Target, a bacterial RNA polymerase-associated protein (possibly a single domain of it): MKPLTASLTRLTVTPAAKLVNAVQQDVHAILQLGEAQIEKSARALIDAARNEADEKLSAELSRLEALRAVNPNIRDDELTAIESNRQQVMESLDQAGWRLDALRLIVVTHQ

Starting minibinder: MRLTFEIVEAAAEVDEERLTARLTRVTRLPIDDGTELLVVSRYVLKVDVDDDNPEEREFARRVLRAAADVMESLARQ

Folding the sequences together gives this model.
Amino acid sequence: MKPLTASLTRLTVTPAAKLVNAVQQDVHAILQLGEAQIEKSARALIDAARNEADEKLSAELSRLEALRAVNPNIRDDELTAIESNRQQVMESLDQAGWRLDALRLIVVTHQ
Amino acid sequence: MRLTFEIVEAAAEVDEERLTARLTRVTRLPIDDGTELLVVSRYVLKVDVDDDNPEEREFARRVLRAAADVMESLARQ
């Protein structure tokens, strides 16, 4: 069994492969846990935003429909435009999501 | 038998012109006495909207800000 001081001298040449192997396994574990947490939170946030948009735009559509009942100047194409906008917003939010964009590993040593 | 790492920094940035949010997370992993690994990961959220629709853009911007704030908070645990 070699002393720690002797190991440090040899680490600059030989133990790089051991360090890469140990780091790779732990990094994968960190990324797997992080991705699961991010995916769960991102889905929850996107679902919440989708529900908020649907509630707001549906309320606006309902308000305009009620006004049309007493104001014939409100046209069918105005109602259609609001519904089309609602569907477009919902589709954009359905396609949104978080993804891993970059990964950097920094080795920090202290004397 | 527990993993011995710690999330030490998290930051979110919003680019309102590009309608993107970025979450940067720094995790500290001790390797041995005097040596540690910093794992810096970045996640991106982008919402694609019609540039000619100002209501859609405003809603997407508010969504991006809320998502970034929540993700930063969750990342710090």

All structures and binding effects described here were inferred by computation, and none was observed in an experiment.

## Variant 1: Strand and helix changes

R25P/T35L/L38P/L74F gave a large predicted loss against the starting design, the first template. No reliable bound arrangement emerged. In the template, binder Leu38 paired its backbone with target Ile106 and packed against target Val108, while binder Arg25 hydrogen-bonded to target Gln37. Proline lacks a backbone NH and fits strands poorly, making the prolines likely culprits, although neither was tested alone.

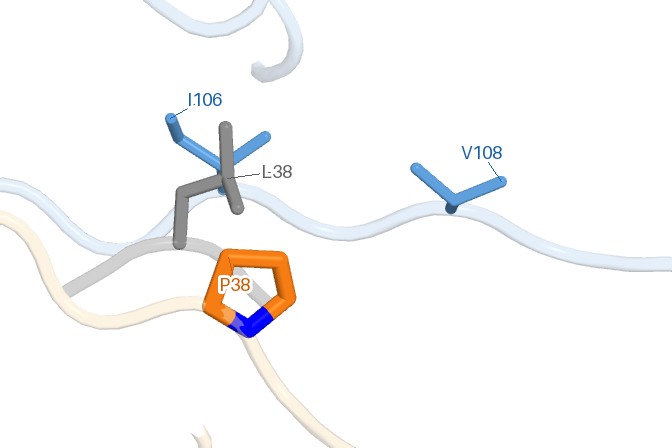
L38P beside target Ile106 and Val108, with the old side chain in gray, the new one in orange and target residues in blue. Each close-up shows one of several predicted models, with close polar atoms joined by dashes; the text goes by what most predictions agree on, which may be fewer bonds.

## Variant 2: Positions 25, 47, 71 and 77

With R25H/V47L/M71W/Q77L, predicted binding was essentially unchanged, and the template stayed. The binder's shorter His25 only grazed target Gln37, giving up the hydrogen bond. Binder Trp71 kept methionine's contact with target Ile38 but not with Trp98, Leu47 still met target Ala96, and position 77 remained clear of the interface. The changes may have been individually mild or may have offset one another.

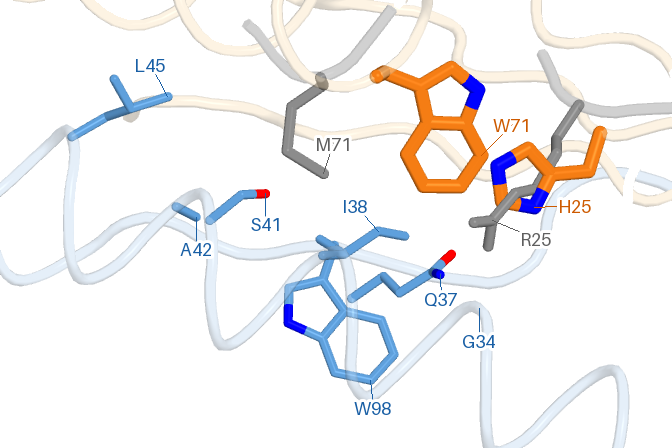
M71W and R25H near target Gln37, Ile38 and Trp98.

## Variant 3: Position 42

R42S came out ahead in the prediction and became the template. Binder Ser42, in the third strand, kept the backbone hydrogen bonds to target Asp101 and Ala102 but lost arginine's salt bridge to Asp101. Binder Arg22, on the second strand, took over that bridge, and binder Tyr43 gained a hydrogen bond to the backbone of target Leu31. Removing the long side chain may have let its neighbors settle better without sacrificing the charge pair.

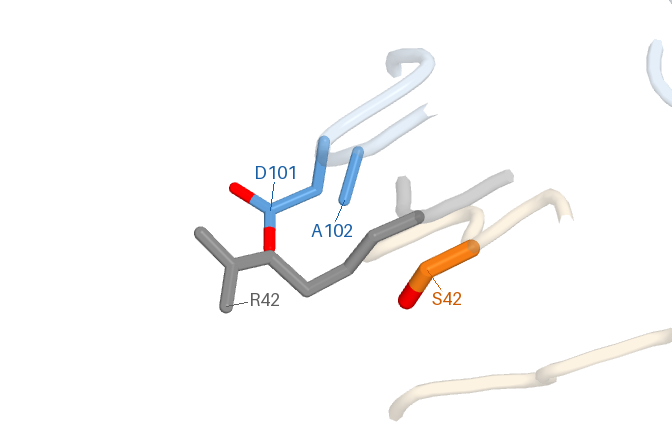
R42S beside target Asp101 and Ala102.

## Variant 4: Positions 8, 39 and 55

V8A/V39H/E55N was predicted to bind far more weakly than the template. Binder Val39 had rested on target Val27 and Leu105. Histidine also reached target Ile30 and Leu103 and hydrogen-bonded to the Val27 backbone, but burying a larger, polar ring among aliphatic side chains may have cost more than these contacts returned. Binder Asn55 also lost glutamate's hydrogen bond to target Asn85, so the blame could not be assigned. Position 8 made no lasting target contact.

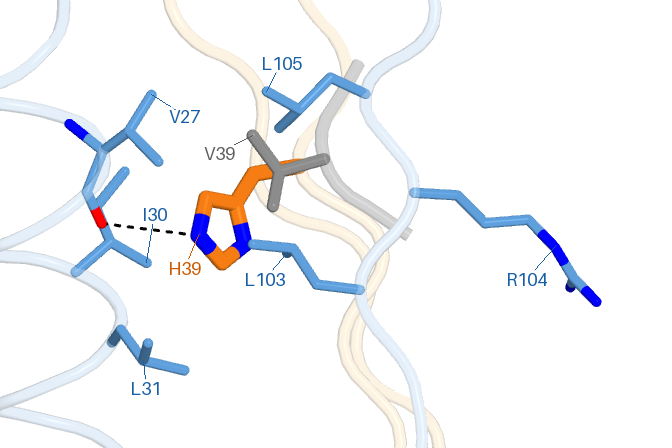
V39H among target Val27, Ile30, Leu103 and Leu105.

## Variant 5: Positions 35, 38 and 53

Predicted binding was reduced by T35V/L38K/N53Y. Binder Lys38 preserved the pairing with target Ile106 and the packing on Val108, though a charged chain may suit that nonpolar neighbor less than leucine did. In the binder's loop, Tyr53 merely packed against target Asn85, where asparagine had made a hydrogen bond. Position 35 stayed peripheral. Either of the first two effects could have contributed.

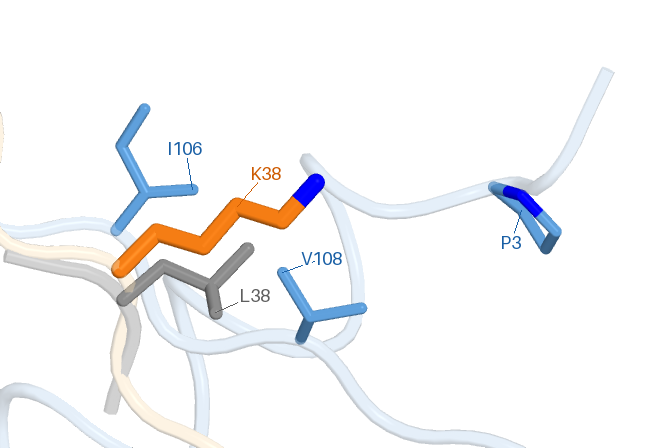
L38K beside target Ile106 and Val108.

## Variant 6: Position 43

Y43W came out behind the template in the prediction. Binder Tyr43 had lain against target Gly34, Glu35, Ile38 and Leu100, hydrogen-bonded to the Leu31 backbone. Tryptophan lost that bond and the Gly34 contact, and leaned toward target Trp98 and Arg99. With these neighbors around it, the larger ring apparently could not sit as well against the target helix.

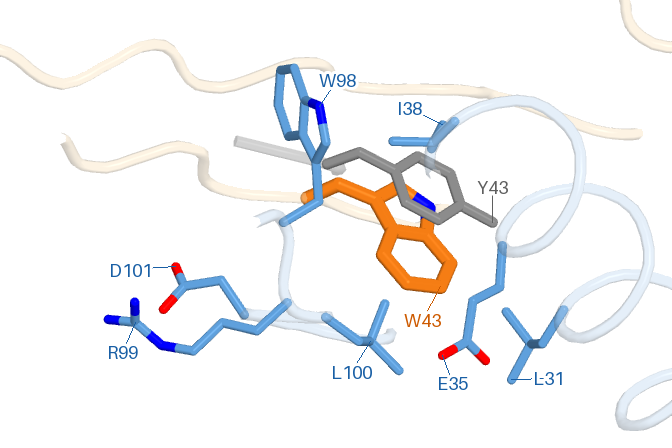
Y43W among target Leu31, Glu35, Ile38, Trp98 and Leu100.

## Variant 7: Positions 29, 37, 56 and 67

L29M/L37V/E56P/A67L was expected to be a weaker binder. Shortening binder Leu37 kept its contact with target Leu105 but dropped Val107. Binder Pro56 could not make the hydrogen bonds that glutamate had made to target Gln88 and Ser92. Met29 reached target Val23, and Leu67 reached target Ala42 and Leu45, but this added packing evidently did not compensate.

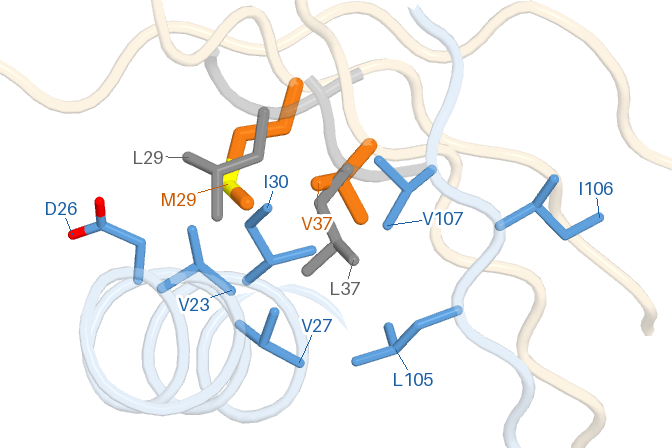
L37V and L29M near target Val23, Ile30, Leu105 and Val107.

## Variant 8: Position 66

A66V produced a large predicted loss. Both alanine and valine at this site in the binder's helix packed against target Leu45, while binder Glu55 and Phe59 lost contacts with target Leu57 and Lys56, respectively. These small differences did not explain the size of the loss. Valine is β-branched and less comfortable in helices, and it may have crowded a closely packed spot.

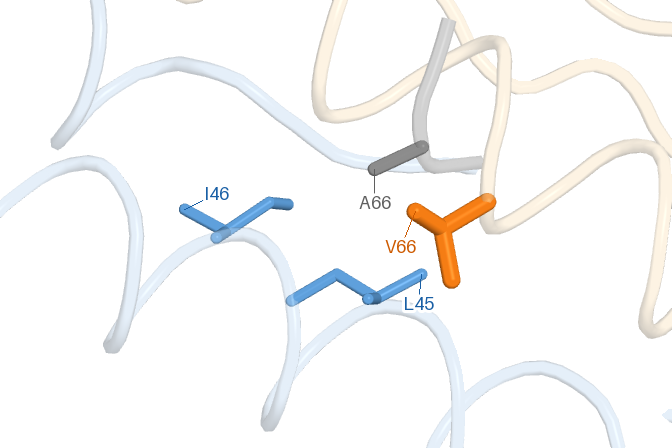
A66V beside target Leu45 and Ile46.

## Variant 9: Positions 34, 37 and 56

G34N/L37V/E56F was predicted to bind more weakly. Binder Asn34 maintained the backbone bond to target His110. Val37 again lost target Val107, this time touching Leu19, and Phe56 lay on target Val89 and Ser92 without glutamate's hydrogen bonds. The result echoed variant 7, but since both altered positions 37 and 56 together, neither separated their effects.

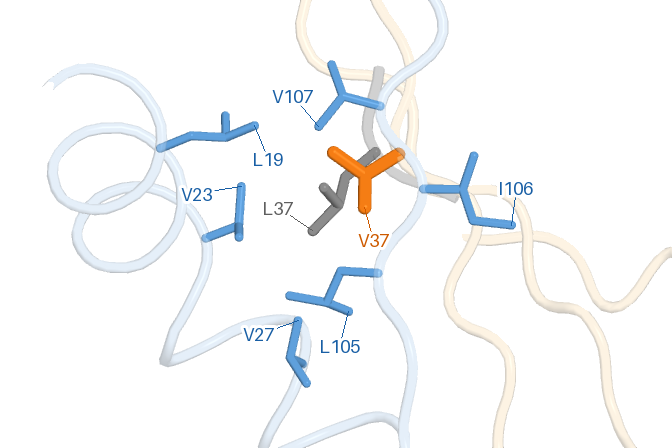
L37V near target Leu19, Leu105 and Val107.

## Variant 10: Position 45

L45M reduced predicted binding. Methionine, in the binder's third strand, packed on target Gly97 and Trp98 just as leucine had, so the local contacts offered no explanation. Nearby, binder Tyr43 lost its hydrogen bond to target Leu31 and its contact with Gly34. A flexible, unbranched side chain may have held this end of the strand less firmly.

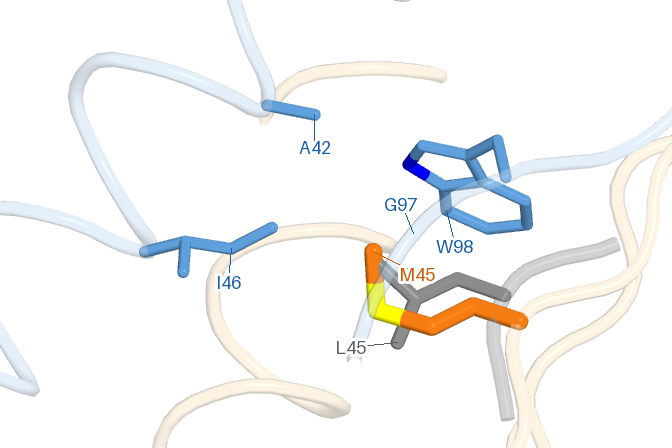
L45M beside target Gly97 and Trp98.

## Variant 11: Positions 42, 44 and 56

The prediction put S42G/V44T/E56A behind the template. Binder Gly42 retained its backbone bonds but no longer packed on target Ala102, and glycine tends to loosen strands. Thr44 traded valine's packing on target Arg99 and Asp101 for a hydrogen bond to Asp101. Ala56 was too short to do much more than brush target Val89, so the bonds to Gln88 and Ser92 were again missing, a plausible contributor to the loss.

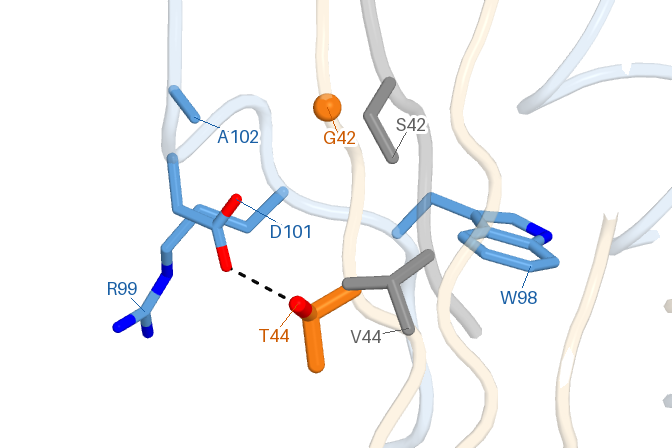
S42G and V44T along target Arg99, Asp101 and Ala102.

## Variant 12: Positions 8, 25, 41 and 66

V8F/R25Q/S41G/A66G was expected to be a much weaker binder. Binder Gln25 lost the hydrogen bond to target Gln37, although variant 2 had tolerated that. Gly66 largely withdrew from target Leu45, Gly41 had only marginal contacts, and Phe8 stayed off the target. Glycines in both a strand and the helix may have destabilized the binder's fold, as might the bulk at position 8.

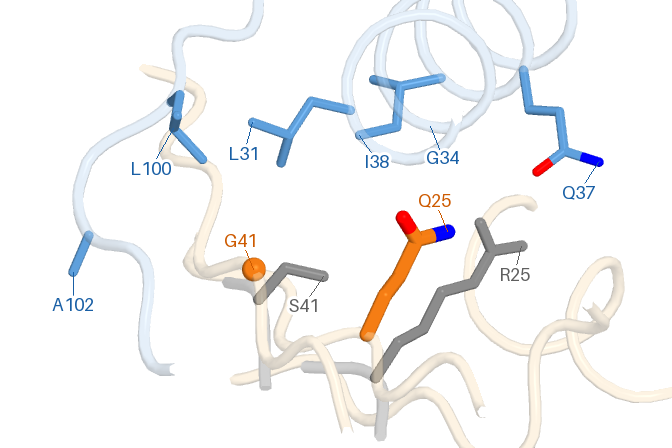
S41G and R25Q near target Leu31, Gln37, Leu100 and Ala102.

## Variant 13: Positions 36 and 42 to 44

E36V/S42R/Y43W/V44T led to a predicted loss. Binder Arg42 reclaimed the salt bridge to target Asp101 and binder Arg22 lost it, reversing the exchange in variant 3. Trp43 again leaned toward target Trp98 without bonding to Leu31. Val36 kept its backbone pairing with target Val108 but lost the packing, and Thr44 again bonded to Asp101. Earlier single changes had favored serine at 42 and tyrosine at 43, so replacing them probably contributed.

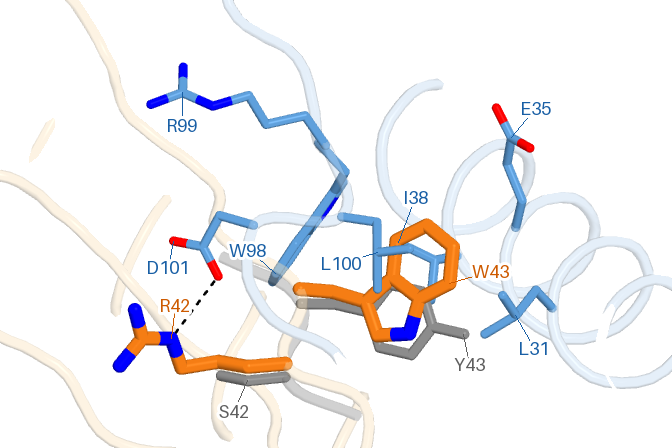
Y43W and S42R near target Ile38, Trp98, Leu100 and Asp101.

## Variant 14: Positions 27, 41 and 43

T27Y/S41A/Y43W improved predicted binding and became the template. This time binder Trp43 packed on target Leu31, Gly34, Ile38 and Leu100 instead of leaning toward Trp98. Binder Ala41 sat lightly against the same nonpolar patch, and Tyr27 covered target Ile30 as threonine had.

Because Y43W alone had been unfavorable, the gain depended on at least one accompanying change. Removing the hydroxyl at position 41 may have helped the ring settle against Leu31, but a contribution from Tyr27 could not be excluded.

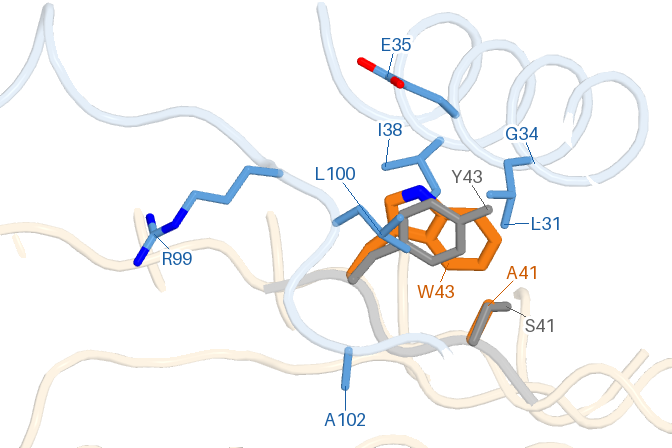
Y43W and S41A among target Leu31, Gly34, Ile38 and Leu100.

## Variant 15: Position 44

V44T left predicted binding about the same, and the template was kept. The binder's backbone still paired with target Arg99, while a hydrogen bond to target Asp101 replaced valine's packing on both residues. Threonine shares valine's strand-friendly branched shape, and the exchange appeared roughly even.

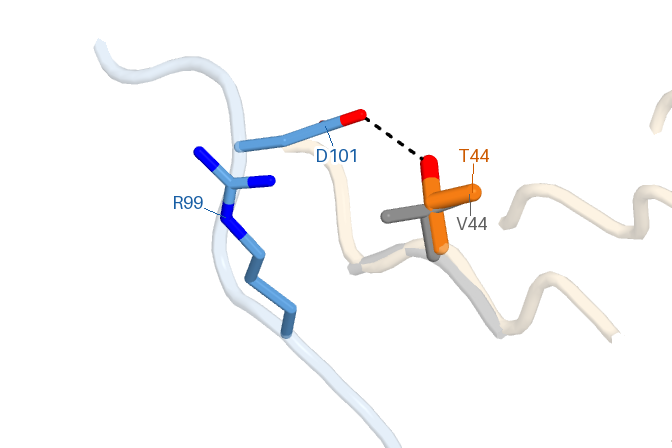
V44T beside target Arg99 and Asp101.

## Variant 16: Positions 3, 44, 45 and 63

L3Y/V44T/L45I/V63L yielded a predicted gain and was carried forward as the template. Binder Tyr3 added packing on target Val23 and a backbone hydrogen bond to Asp26, while binder Met1 and Arg2 also engaged that helix, at Asp26 and Ala22. Ile45 added target Ala96 to the Gly97 and Trp98 contacts. Leu63 met the same target residues as valine, namely Ile46, Ala49 and Leu93, perhaps filling the space more fully.

Thr44 bonded to target Asp101 as before. It had been neutral alone, so the benefit probably came from among the other changes.

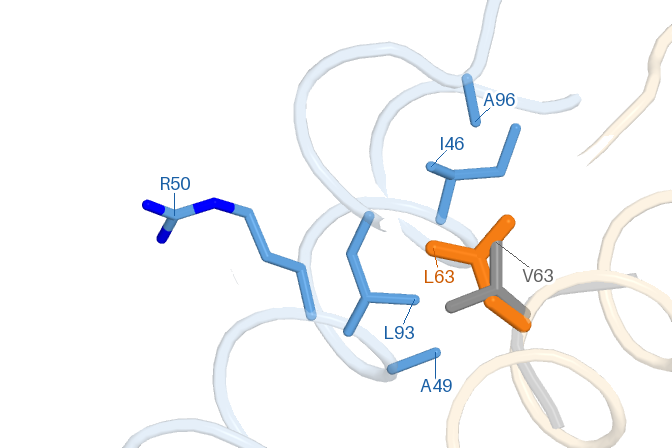
V63L among target Ile46, Ala49 and Leu93.

## Variant 17: Positions 7, 55 and 56

Predicted binding was sharply reduced by I7L/E55T/E56M. Binder Thr55 removed a like-charge approach to target Glu60 but also lost the hydrogen bond to Asn85. Met56 packed on target Gln88, Val89 and Ser92 without hydrogen-bonding. Leu7 stayed off the target, though the binder's N-terminal backbone bonds to target Asp26 disappeared. Losing polar anchors at the start of the binder's helix was a plausible cause, but was not isolated.

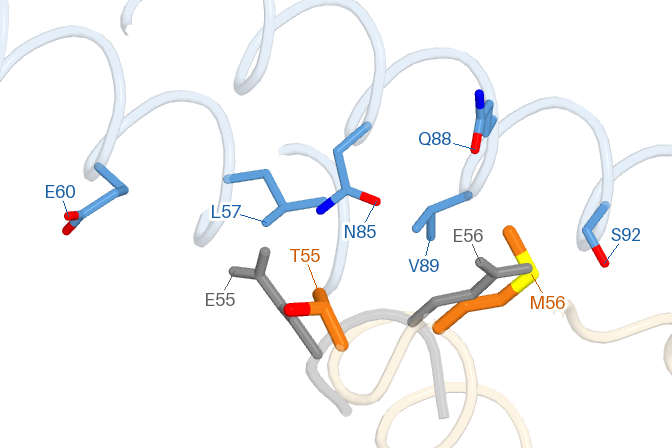
E56M and E55T near target Glu60, Asn85, Gln88 and Ser92.

## Variant 18: Position 23

L23R came out far behind in the prediction. Binder Leu23, in the second strand, had packed on target Ile38. Arginine touched both Ile38 and Trp98, but made no salt bridge or hydrogen bond with the target. The likely cost was placing an unpartnered charge in a hydrophobic patch.

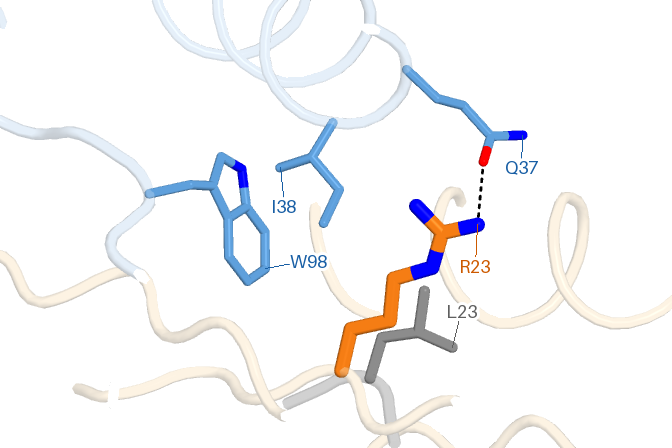
L23R near target Ile38 and Trp98.

## The best design

Variant 16 was the best overall, with a confidently modelled interface and a large predicted gain over the start. It carried L3Y/T27Y/S41A/R42S/Y43W/V44T/L45I/V63L.

Its sequence: MRYTFEIVEAAAEVDEERLTARLTRVYRLPIDDGTELLVVASWTIKVDVDDDNPEEREFARRLLRAAADVMESLARQ

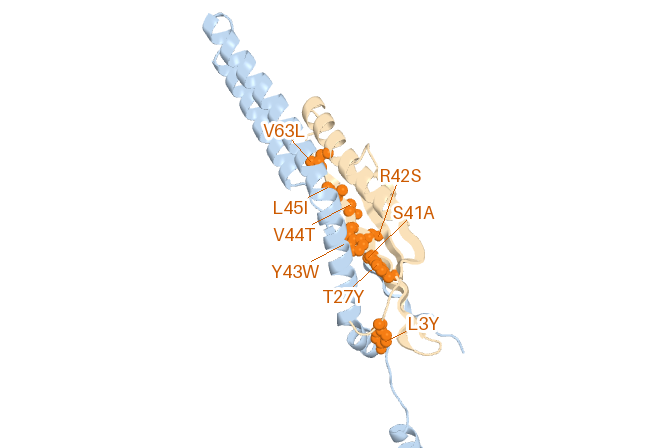
The whole final complex, with the target in pale blue, the binder in pale orange and side chains that differ from the start as orange spheres.

## What this target wants

The predictions favored a binder strand paired along target Arg99 to His110, through the backbones of binder positions 34, 36, 38, 40, 42 and 44. Serine was preferred to arginine at 42, with binder Arg22 partnering target Asp101. Valine and threonine served equally at 44.

Around that strand, they favored nonpolar side chains: binder Leu37 and Val39 on target Leu105, Leu23 on target Ile38, and leucine or isoleucine at 45 by target Trp98. Position 43 suited an aromatic ring against target Gly34, Ile38 and Leu100, with tryptophan ahead only alongside Tyr27 and Ala41. Binder Tyr3, reaching target Val23 and Asp26, belonged to another favorable combination.

On the binder's helix, the favored pattern was a small Ala66 against target Leu45, an aliphatic residue at 63 near target Ile46 and Leu93, and Glu55 and Glu56 hydrogen-bonding to target Asn85, Gln88 and Ser92. Every variant that replaced either glutamate fell behind, though always with other changes present.

The clearest things to avoid were arginine at 23, valine at 66 and methionine at 45, each predicted to weaken binding on its own. Combinations suggested also avoiding new prolines or glycines within strands and the helix, and histidine at 39. Extra contacts were no guarantee of a predicted gain when a side chain's size or polarity did not suit its site.